# Mutating a nanobody against a Streptomyces secreted protein/lipoprotein

The target was a secreted protein/lipoprotein from Streptomyces.

Target sequence: MAKSEAVATYEQYWEEMERLYADSHNNGTGLKQFAAGAALAGAKADSKAMHDKGNLITGTVAVGTPTVTKVDIDRRIPNVMISSCLDITNWKVVESGTKKALPLPKDRLTKYVVVSTVERWPEGWRVIKDEPQGTKC

Starting nanobody, numbered sequentially along the chain: EVQLVESGGGVVQPGRSLRLSCAASGFPLYAGYMHWVRQAPGKGLEWIGNIGRFGITSYNPSLKSLVTISRDDSTNTLYLQMNSLRAEDTAIYYCARSLYSNSYFDYWGKGTLVTVSS

This is the structural model for those sequences.
């Protein structure tokens, strides 16, 4: 129950990340339902920096095999840690005006492990931090 | 553990070019933001630029025409190319990581000294 709700929140967070990056007028209202703290503030700043340069990111992100690796329910704000294989192969950077794809580094790895912290708030779960790991997947 | 190790500093004549390296371990460079920052003697930190998880670079506008940031994902190494060096470019050069473009730098290297002197 708690584990499945946290995983569902994590998946919705990435769907809202897709929407945030794809639309220069998106101010993070949808993302705010599933994110808080550093994750929310950082995503809004990152997308704004991208959009201010005239770029968008289009396509989709796959979050492979999200797995709860730690549960800490003895805190005032309970949390879980989720490990997933983030796959950004189909997430492309484009110029917003021309829709022309920007060249990306040829050796770019597009699949990697991310460990995310998800807190249980009274109003629902929130992703508060994502941390890429040194592990490929 | 994230570790960052800069190299390539030294004494260089004005007008020459220099390439600095930052070897990273404990996380992949493409999964966050990597920055170059410098500190001249007796001065504060000056942000040079960064390269983000999608390979897109951003630069301090006053330095944009003089520097290029790149990375090699196969060796997990960040680079700073500096051209047309002047005495005022004498500084300790640091690489640093942030998870997001606007967040604090959570890991720093120890720095590499560049001295531009005739």
């Amino acid at each position: 129950m708690a584990k499945s709700e946290a995983v569902a929140t994590y998946e919705q967070y990435w769907e809202e990340m897709e929407r945030l990056y794809a639309d220069s007028h998106n101010n993070g209202t949808g993302l705010k339902q599933f994110a808080a703290g550093a994750a929310l503030a950082g995503a809004k700043a990152d997308s704004k920096a991208m959009h201010d340069k005239g770029n968008l990111i289009t396509g989709t992100v796959a979050v492979g095999t999200p797995t709860v690796t730690k549960v800490d329910i003895d805190r005032r704000i309970p949390n879980v840690m989720i490990s997933s294989c983030l796959d950004i192969t189909n997430w492309k950077v484009v110029e917003s005006g021309t829709k022309k794809a920007l060249p990306l580094p040829k050796d770019r790895l597009t699949k990697y492990v991310v460990v995310s912290t998800v807190e249980r708030w009274p109003e629902g779960w929130r992703v508060i931090k994502d941390e890429p790991q040194g592990t490929k997947c | 553990e994230v570790q960052l190790v800069e190299s390539g500093g030294g004494v260089v004549q004005p007008g020459r070019s220099l390439r600095l390296s930052c070897a990273a371990s404990g996380f992949p460079l493409y999964a966050g933001y990597m920055h170059w920052v410098r500190q001249a003697p007796g001065k504060g930190l000056e942000w040079i630029g960064n390269i983000g998880r999608f390979g897109i670079t951003s630069y301090n506008p006053s330095l944009k025409s003089l520097v290029t940031i790149s990375r090699d994902d196969s060796t997990n190494t960040l680079y700073l190319q500096m051209n047309s060096l002047r005495a005022e470019d004498t500084a300790i050069y640091y690489c640093a990581r942030s998870l997001y473009s606007n967040s604090y730098f959570d890991y720093w290297g120890k720095g590499t000294l560049v001295t531009v002197s005739s």

All structures and binding outcomes described here were computed rather than measured.

## Y100F

The Y100F variant's predicted engagement with the target fell below that of the starting sequence, which remained the working design. In the binder's CDR3 loop, Tyr100 had rested against target helix residues Ala38, Gly42 and Asp46 and hydrogen-bonded to the backbone of target Asp130. Phenylalanine kept the ring but lacked the hydroxyl. Losing that bond may have mattered, although the variant could not be placed reliably on the target.

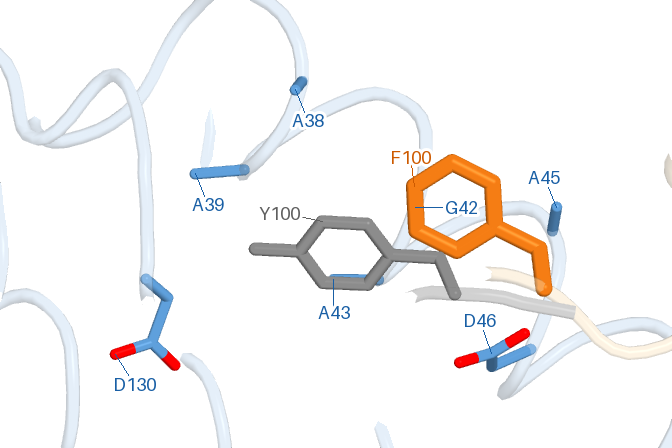
Y100F, with the old side chain gray, the new one orange and target residues, including Ala38, Gly42, Asp46 and Asp130, blue. Throughout, dashed lines are the polar contacts of just the one model drawn; the text follows the consensus of the predictions, so the two can differ.

## L99R

Predicted affinity after L99R stood below that of the working design. Leu99 in CDR3 had lain against target Glu131 and Pro132. Arginine might have seemed suited to this acidic neighborhood, but no dependable structure emerged to explain the loss, and leucine stayed.

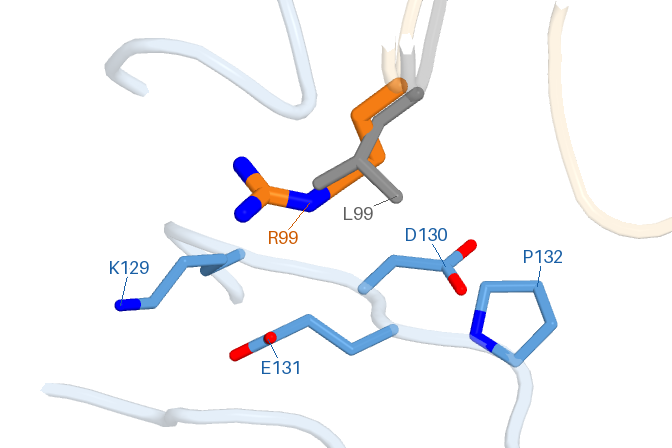
L99R beside target Lys129, Asp130, Glu131 and Pro132.

## G26N/P28D

When G26N/P28D was evaluated, the result was a looser predicted binder than the working design. Gly26 and Pro28 in CDR1 had only grazed target Gln133 and Gly134. Both mutations added polarity and altered backbone freedom, but with the binding geometry uncertain, neither could be singled out. The pair was dropped.

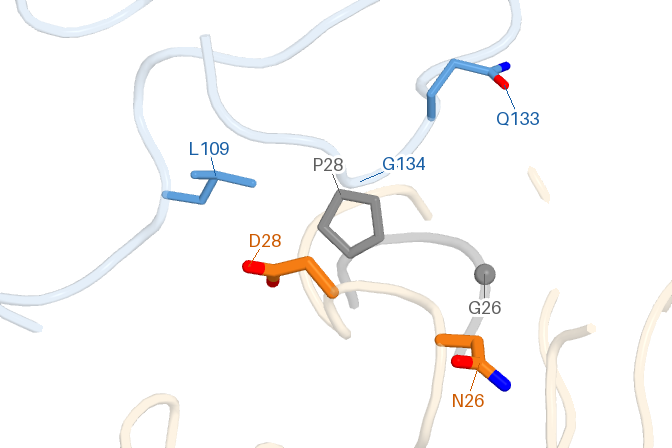
G26N/P28D near target Leu109, Gln133 and Gly134.

## R53Y

Under R53Y, the interface was predicted to become weaker. Arg53 in CDR2 had made only glancing contact with target Asp46. A neutral ring may have forfeited some attraction to that carboxylate, though the variant's own contacts could not be established. Arginine was retained.

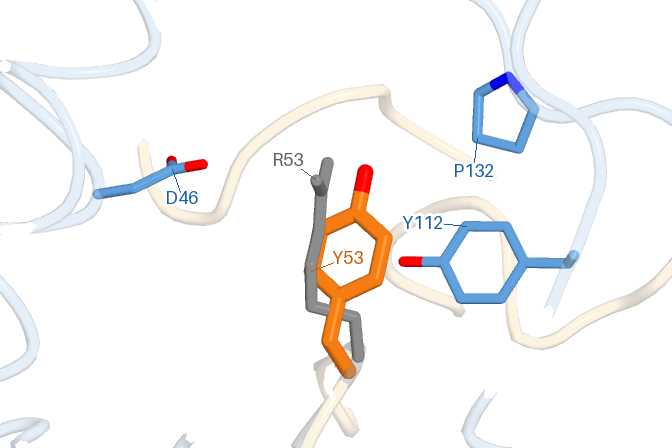
R53Y laid onto the earlier design's pose, with target Asp46, Tyr112 and Pro132.

## G26H

When G26H was introduced, predicted binding stayed about the same. Binder Gly26 had brushed target Gln133 and Gly134, whereas histidine found no lasting partner. Elsewhere, binder Pro28 and Phe54 gained contact with target Gly134 and Ile88, respectively, while binder Arg97 lost its salt bridge to target Glu131. These shifts may have offset one another, and the working design was unchanged.

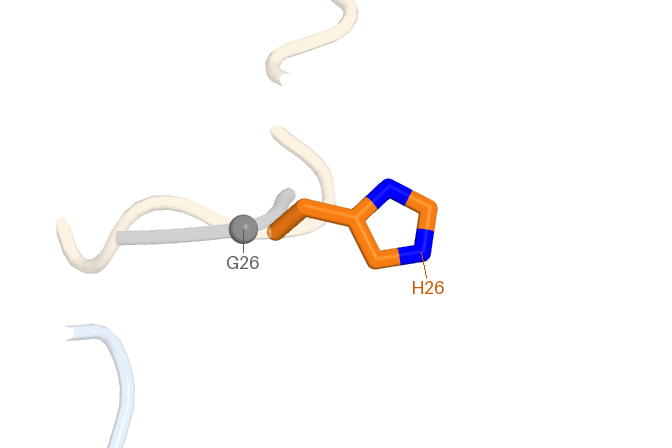
G26H, with no target residue close enough to be drawn.

## G26D/Y33R

Carrying G26D/Y33R, the binder was expected to attach less firmly. In CDR1, Gly26 had been marginal to the interface, while Tyr33 had leaned on target Asp46. Arginine could in principle have paired with that aspartate, but no trustworthy arrangement was found, leaving the cause unresolved. Neither mutation was kept.

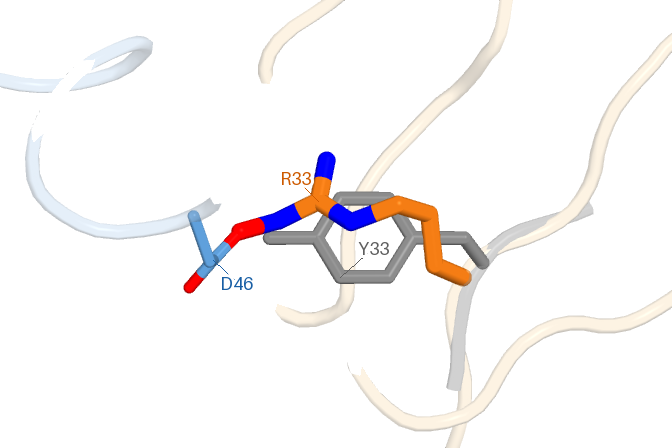
Y33R beside target Asp46.

## A31N/Y100Q

The A31N/Y100Q variant's engagement with the target was predicted to fade. Binder Ala31 had sat against target Tyr112 and Pro132, where a larger, polar asparagine may have fitted poorly. Glutamine removed the ring that binder Tyr100 had laid on the target helix. The modelled complex was too uncertain to separate these effects, and both mutations were discarded.

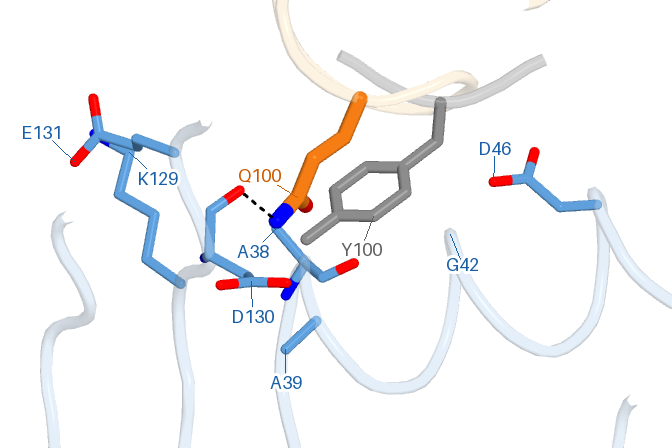
Y100Q among target residues including Ala38, Gly42, Asp46 and Asp130.

## S58D

Computed affinity after S58D stood above that of the working design. Ser58 in CDR2 had hydrogen-bonded to target Lys53. Aspartate settled against the same lysine and formed a salt bridge, so complementary charge plausibly explained the gain. Binder Pro28 also picked up contact with target Tyr112. S58D entered the working design.

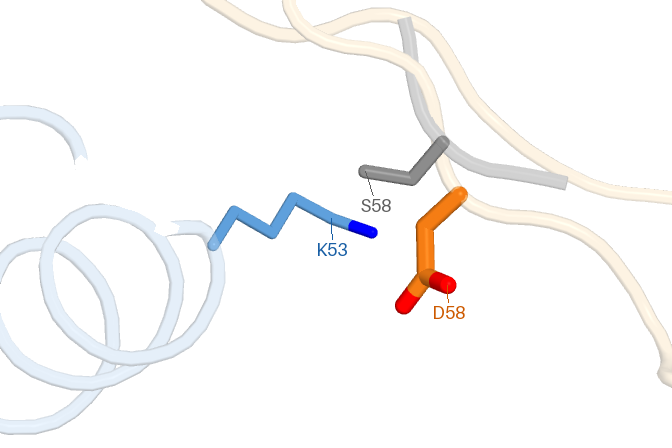
S58D beside target Lys53.

## Y30G/L99R

Evaluation of Y30G/L99R gave a tighter predicted binder than the working design. Tyr30 in CDR1 had contacted target Arg108 and Leu109, hydrogen-bonding to the latter's backbone, and glycine preserved none of this. Binder Leu99 had lain along target Lys129, Glu131 and Pro132. Arginine kept the proline contact and engaged target Asp130 through a salt bridge and a bond to its backbone. Binder Phe54 also reached target Leu104, although binder Thr57 and Asp58 lost their bonds to target Lys53.

Both mutations were carried forward. Because L99R alone had been unfavorable in the starting sequence, its effect apparently depended on context. Removing the bulky tyrosine may have let the binder settle differently, but S58D was now present too.

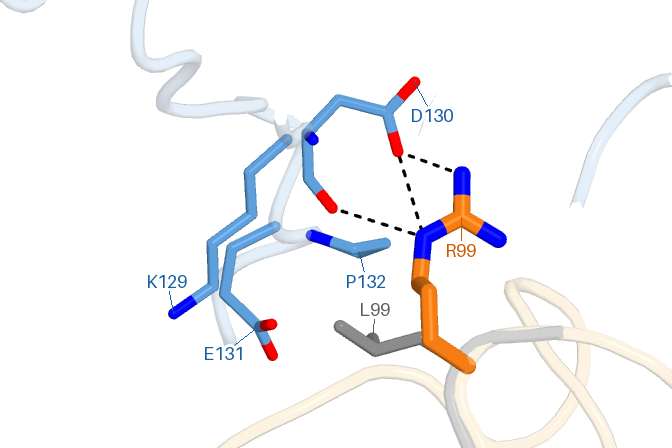
L99R with target Lys129, Asp130, Glu131 and Pro132.

## D58E

Under D58E, the modelled interface became neither stronger nor weaker. Binder Asp58 by now scarcely reached target Lys53, and the longer glutamate restored both close contact and the salt bridge. The cost of ordering and desolvating a flexible side chain may have cancelled the benefit. Aspartate stayed.

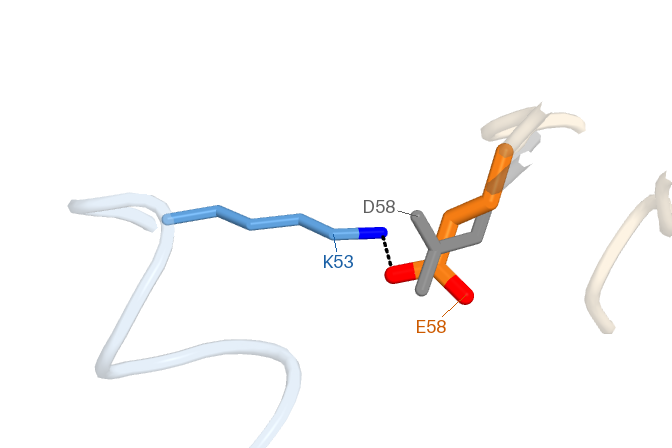
D58E beside target Lys53.

## Y33R/R53H

When Y33R/R53H was introduced, predicted binding weakened greatly. Binder Arg33 only skimmed target Asp46, on which tyrosine had rested, and binder His53 lost arginine's light contact with target Trp91 and Tyr112. Binder Ile56 traded target Met50 and Lys53 for Val93, while framework Asp73 parted from target Arg108. These losses suggested a broad disturbance, attributable to neither mutation alone. Both were rejected.

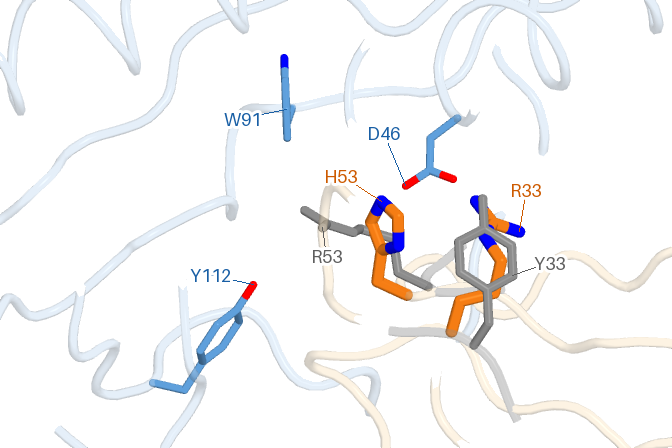
Y33R/R53H with target Asp46, Trp91 and Tyr112.

## P28L

Carrying P28L, the binder was predicted to attach far more firmly. Pro28 in CDR1 had contacted target Leu109, Tyr112 and Pro132. Leucine kept the Leu109 contact and extended along the target loop of Gly134, Thr135 and Lys136. In CDR2, Arg53 gained hydrogen bonds to target Tyr21 and Tyr112, and Phe54 also met that Tyr21.

A longer hydrophobic side chain and a freer backbone probably improved the fit of both binder loops. This apparently outweighed the lost links from binder Gly26, Phe54 and Arg97 to target Gly134, Leu104 and Glu131, respectively. P28L joined the working design.

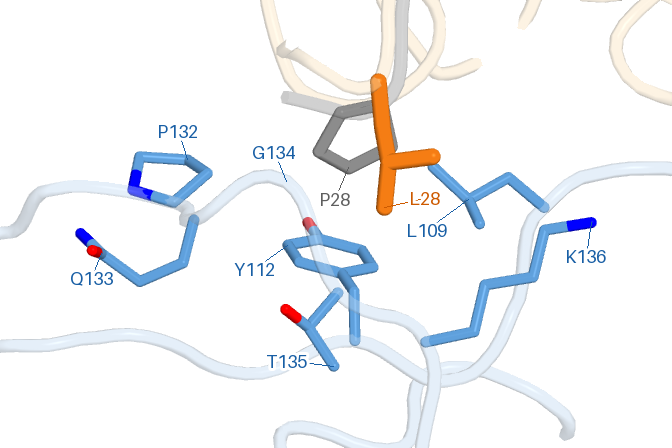
P28L among target residues including Leu109, Gly134, Thr135 and Lys136.

## R99L

The R99L variant's computed engagement with the target declined. Leucine lay against target Lys129 and Glu131 but could not reproduce arginine's bonds to target Asp130. Binder Arg97 and Tyr100 recovered their original bonds, yet the new CDR2 contacts disappeared, and binder Asp106 came near the similarly charged target Glu131. This reversion isolated a contribution from Arg99 in the working design, so it stayed.

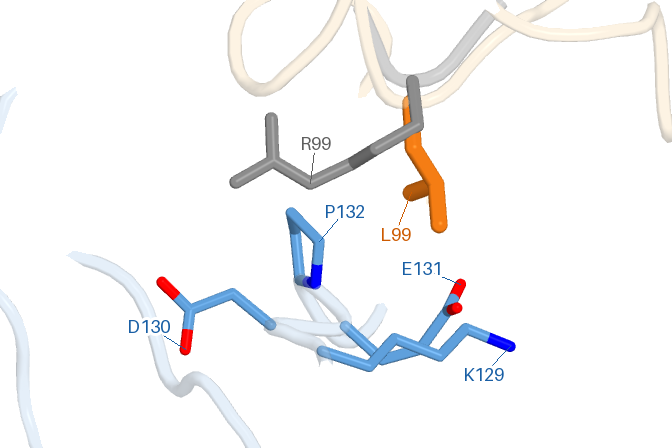
R99L beside target Lys129, Asp130, Glu131 and Pro132.

## G32Y/F54L

Predicted affinity after G32Y/F54L stood level with that of the working design. Gly32 in CDR1 had lacked a stable partner, whereas tyrosine contacted and hydrogen-bonded to target Glu131 and Pro132, the latter through its backbone. Binder Leu54 kept target Ile57, Trp91 and Val93 and added Leu104, but gave up Tyr21 and Met50. Binder Ile56 also lost its packing. Gains in one loop may have balanced losses in the other, and the pair was not adopted.

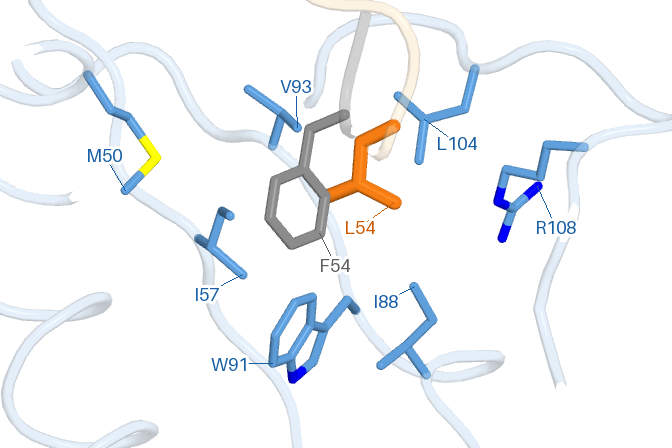
F54L among target residues including Met50, Ile57, Trp91, Val93 and Leu104.

## S101A

Testing S101A yielded a binder predicted to be as tight as the working design. Ser101 in CDR3 had hydrogen-bonded through its hydroxyl to target Asp46 and the backbone of target Ala45. Alanine retained only the bond from its own backbone to Asp46. The hydroxyl therefore seemed dispensable, perhaps because water served those partners equally well. Serine was left in place.

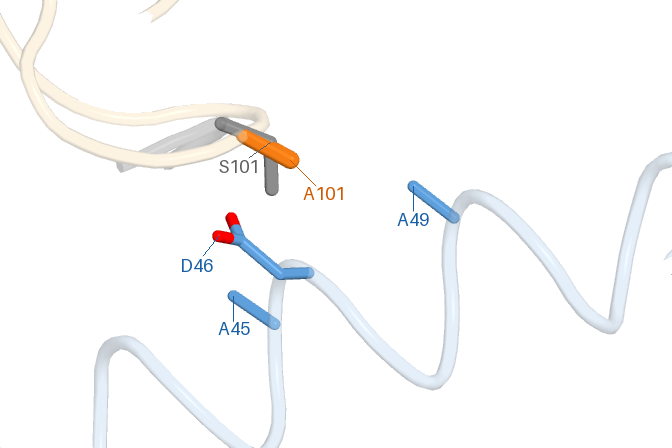
S101A with target Ala45, Asp46 and Ala49.

## F54L/D58Q

Under F54L/D58Q, the interface was predicted to weaken. Binder Leu54 again exchanged target Tyr21 and Met50 for Leu104, while neutral binder Gln58 grazed target Ala49 instead of Lys53. Binder Ile56 lost target Lys53 and Asn55, and framework Ser74 no longer pressed against target Asp107. Reduced packing without a compensating binder Tyr32 was one plausible cause, but the lost charge could also have contributed. Neither mutation was kept.

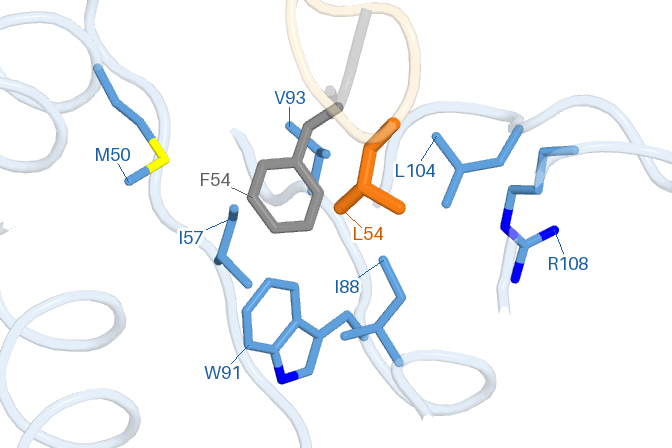
F54L with target residues including Met50, Ile57, Trp91 and Val93.

## P28L/Y30G/S58D/L99R

The best design overall carried P28L/Y30G/S58D/L99R. It was predicted to bind far better than the starting nanobody, and its interface was modelled with confidence.

Final sequence: EVQLVESGGGVVQPGRSLRLSCAASGFLLGAGYMHWVRQAPGKGLEWIGNIGRFGITDYNPSLKSLVTISRDDSTNTLYLQMNSLRAEDTAIYYCARSRYSNSYFDYWGKGTLVTVSS

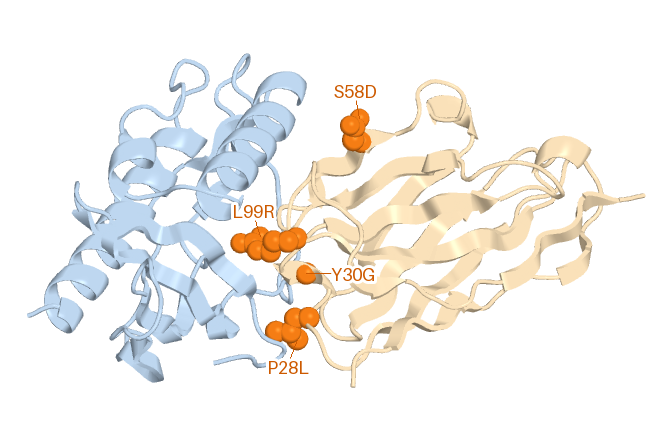
The whole final complex, with the target pale blue, the binder pale orange and the side chains of P28L/Y30G/S58D/L99R as orange spheres.

## What the predictions favored

The predictions favored hydrophobic side chains at two sites. Binder Leu28, the clearest single gain, lay between target Leu109 and the Gly134 to Lys136 loop. Binder Phe54 covered target Tyr21, Met50, Ile57, Trp91 and Val93, with binder Ile56 alongside. A small Ala31 and aromatic Tyr33 and Tyr100 supplied more of the binder's packing.

Among polar residues, the predictions favored binder Arg53, bonded to target Tyr21 and Tyr112, and binder Arg99, paired with target Asp130. The latter helped only in designs that also carried Gly30 and Asp58. Either acidic residue suited binder position 58, near target Lys53, while binder positions 26 and 101 tolerated histidine and alanine, respectively.

The changes to avoid were replacing binder Tyr100 or Arg53 and, on the evidence of paired mutations only, putting arginine at position 33, adding acidic residues to CDR1 or shrinking Phe54 without compensation. An added salt bridge did not by itself ensure better predicted binding, and its value appeared to depend on how the rest of the binder sat.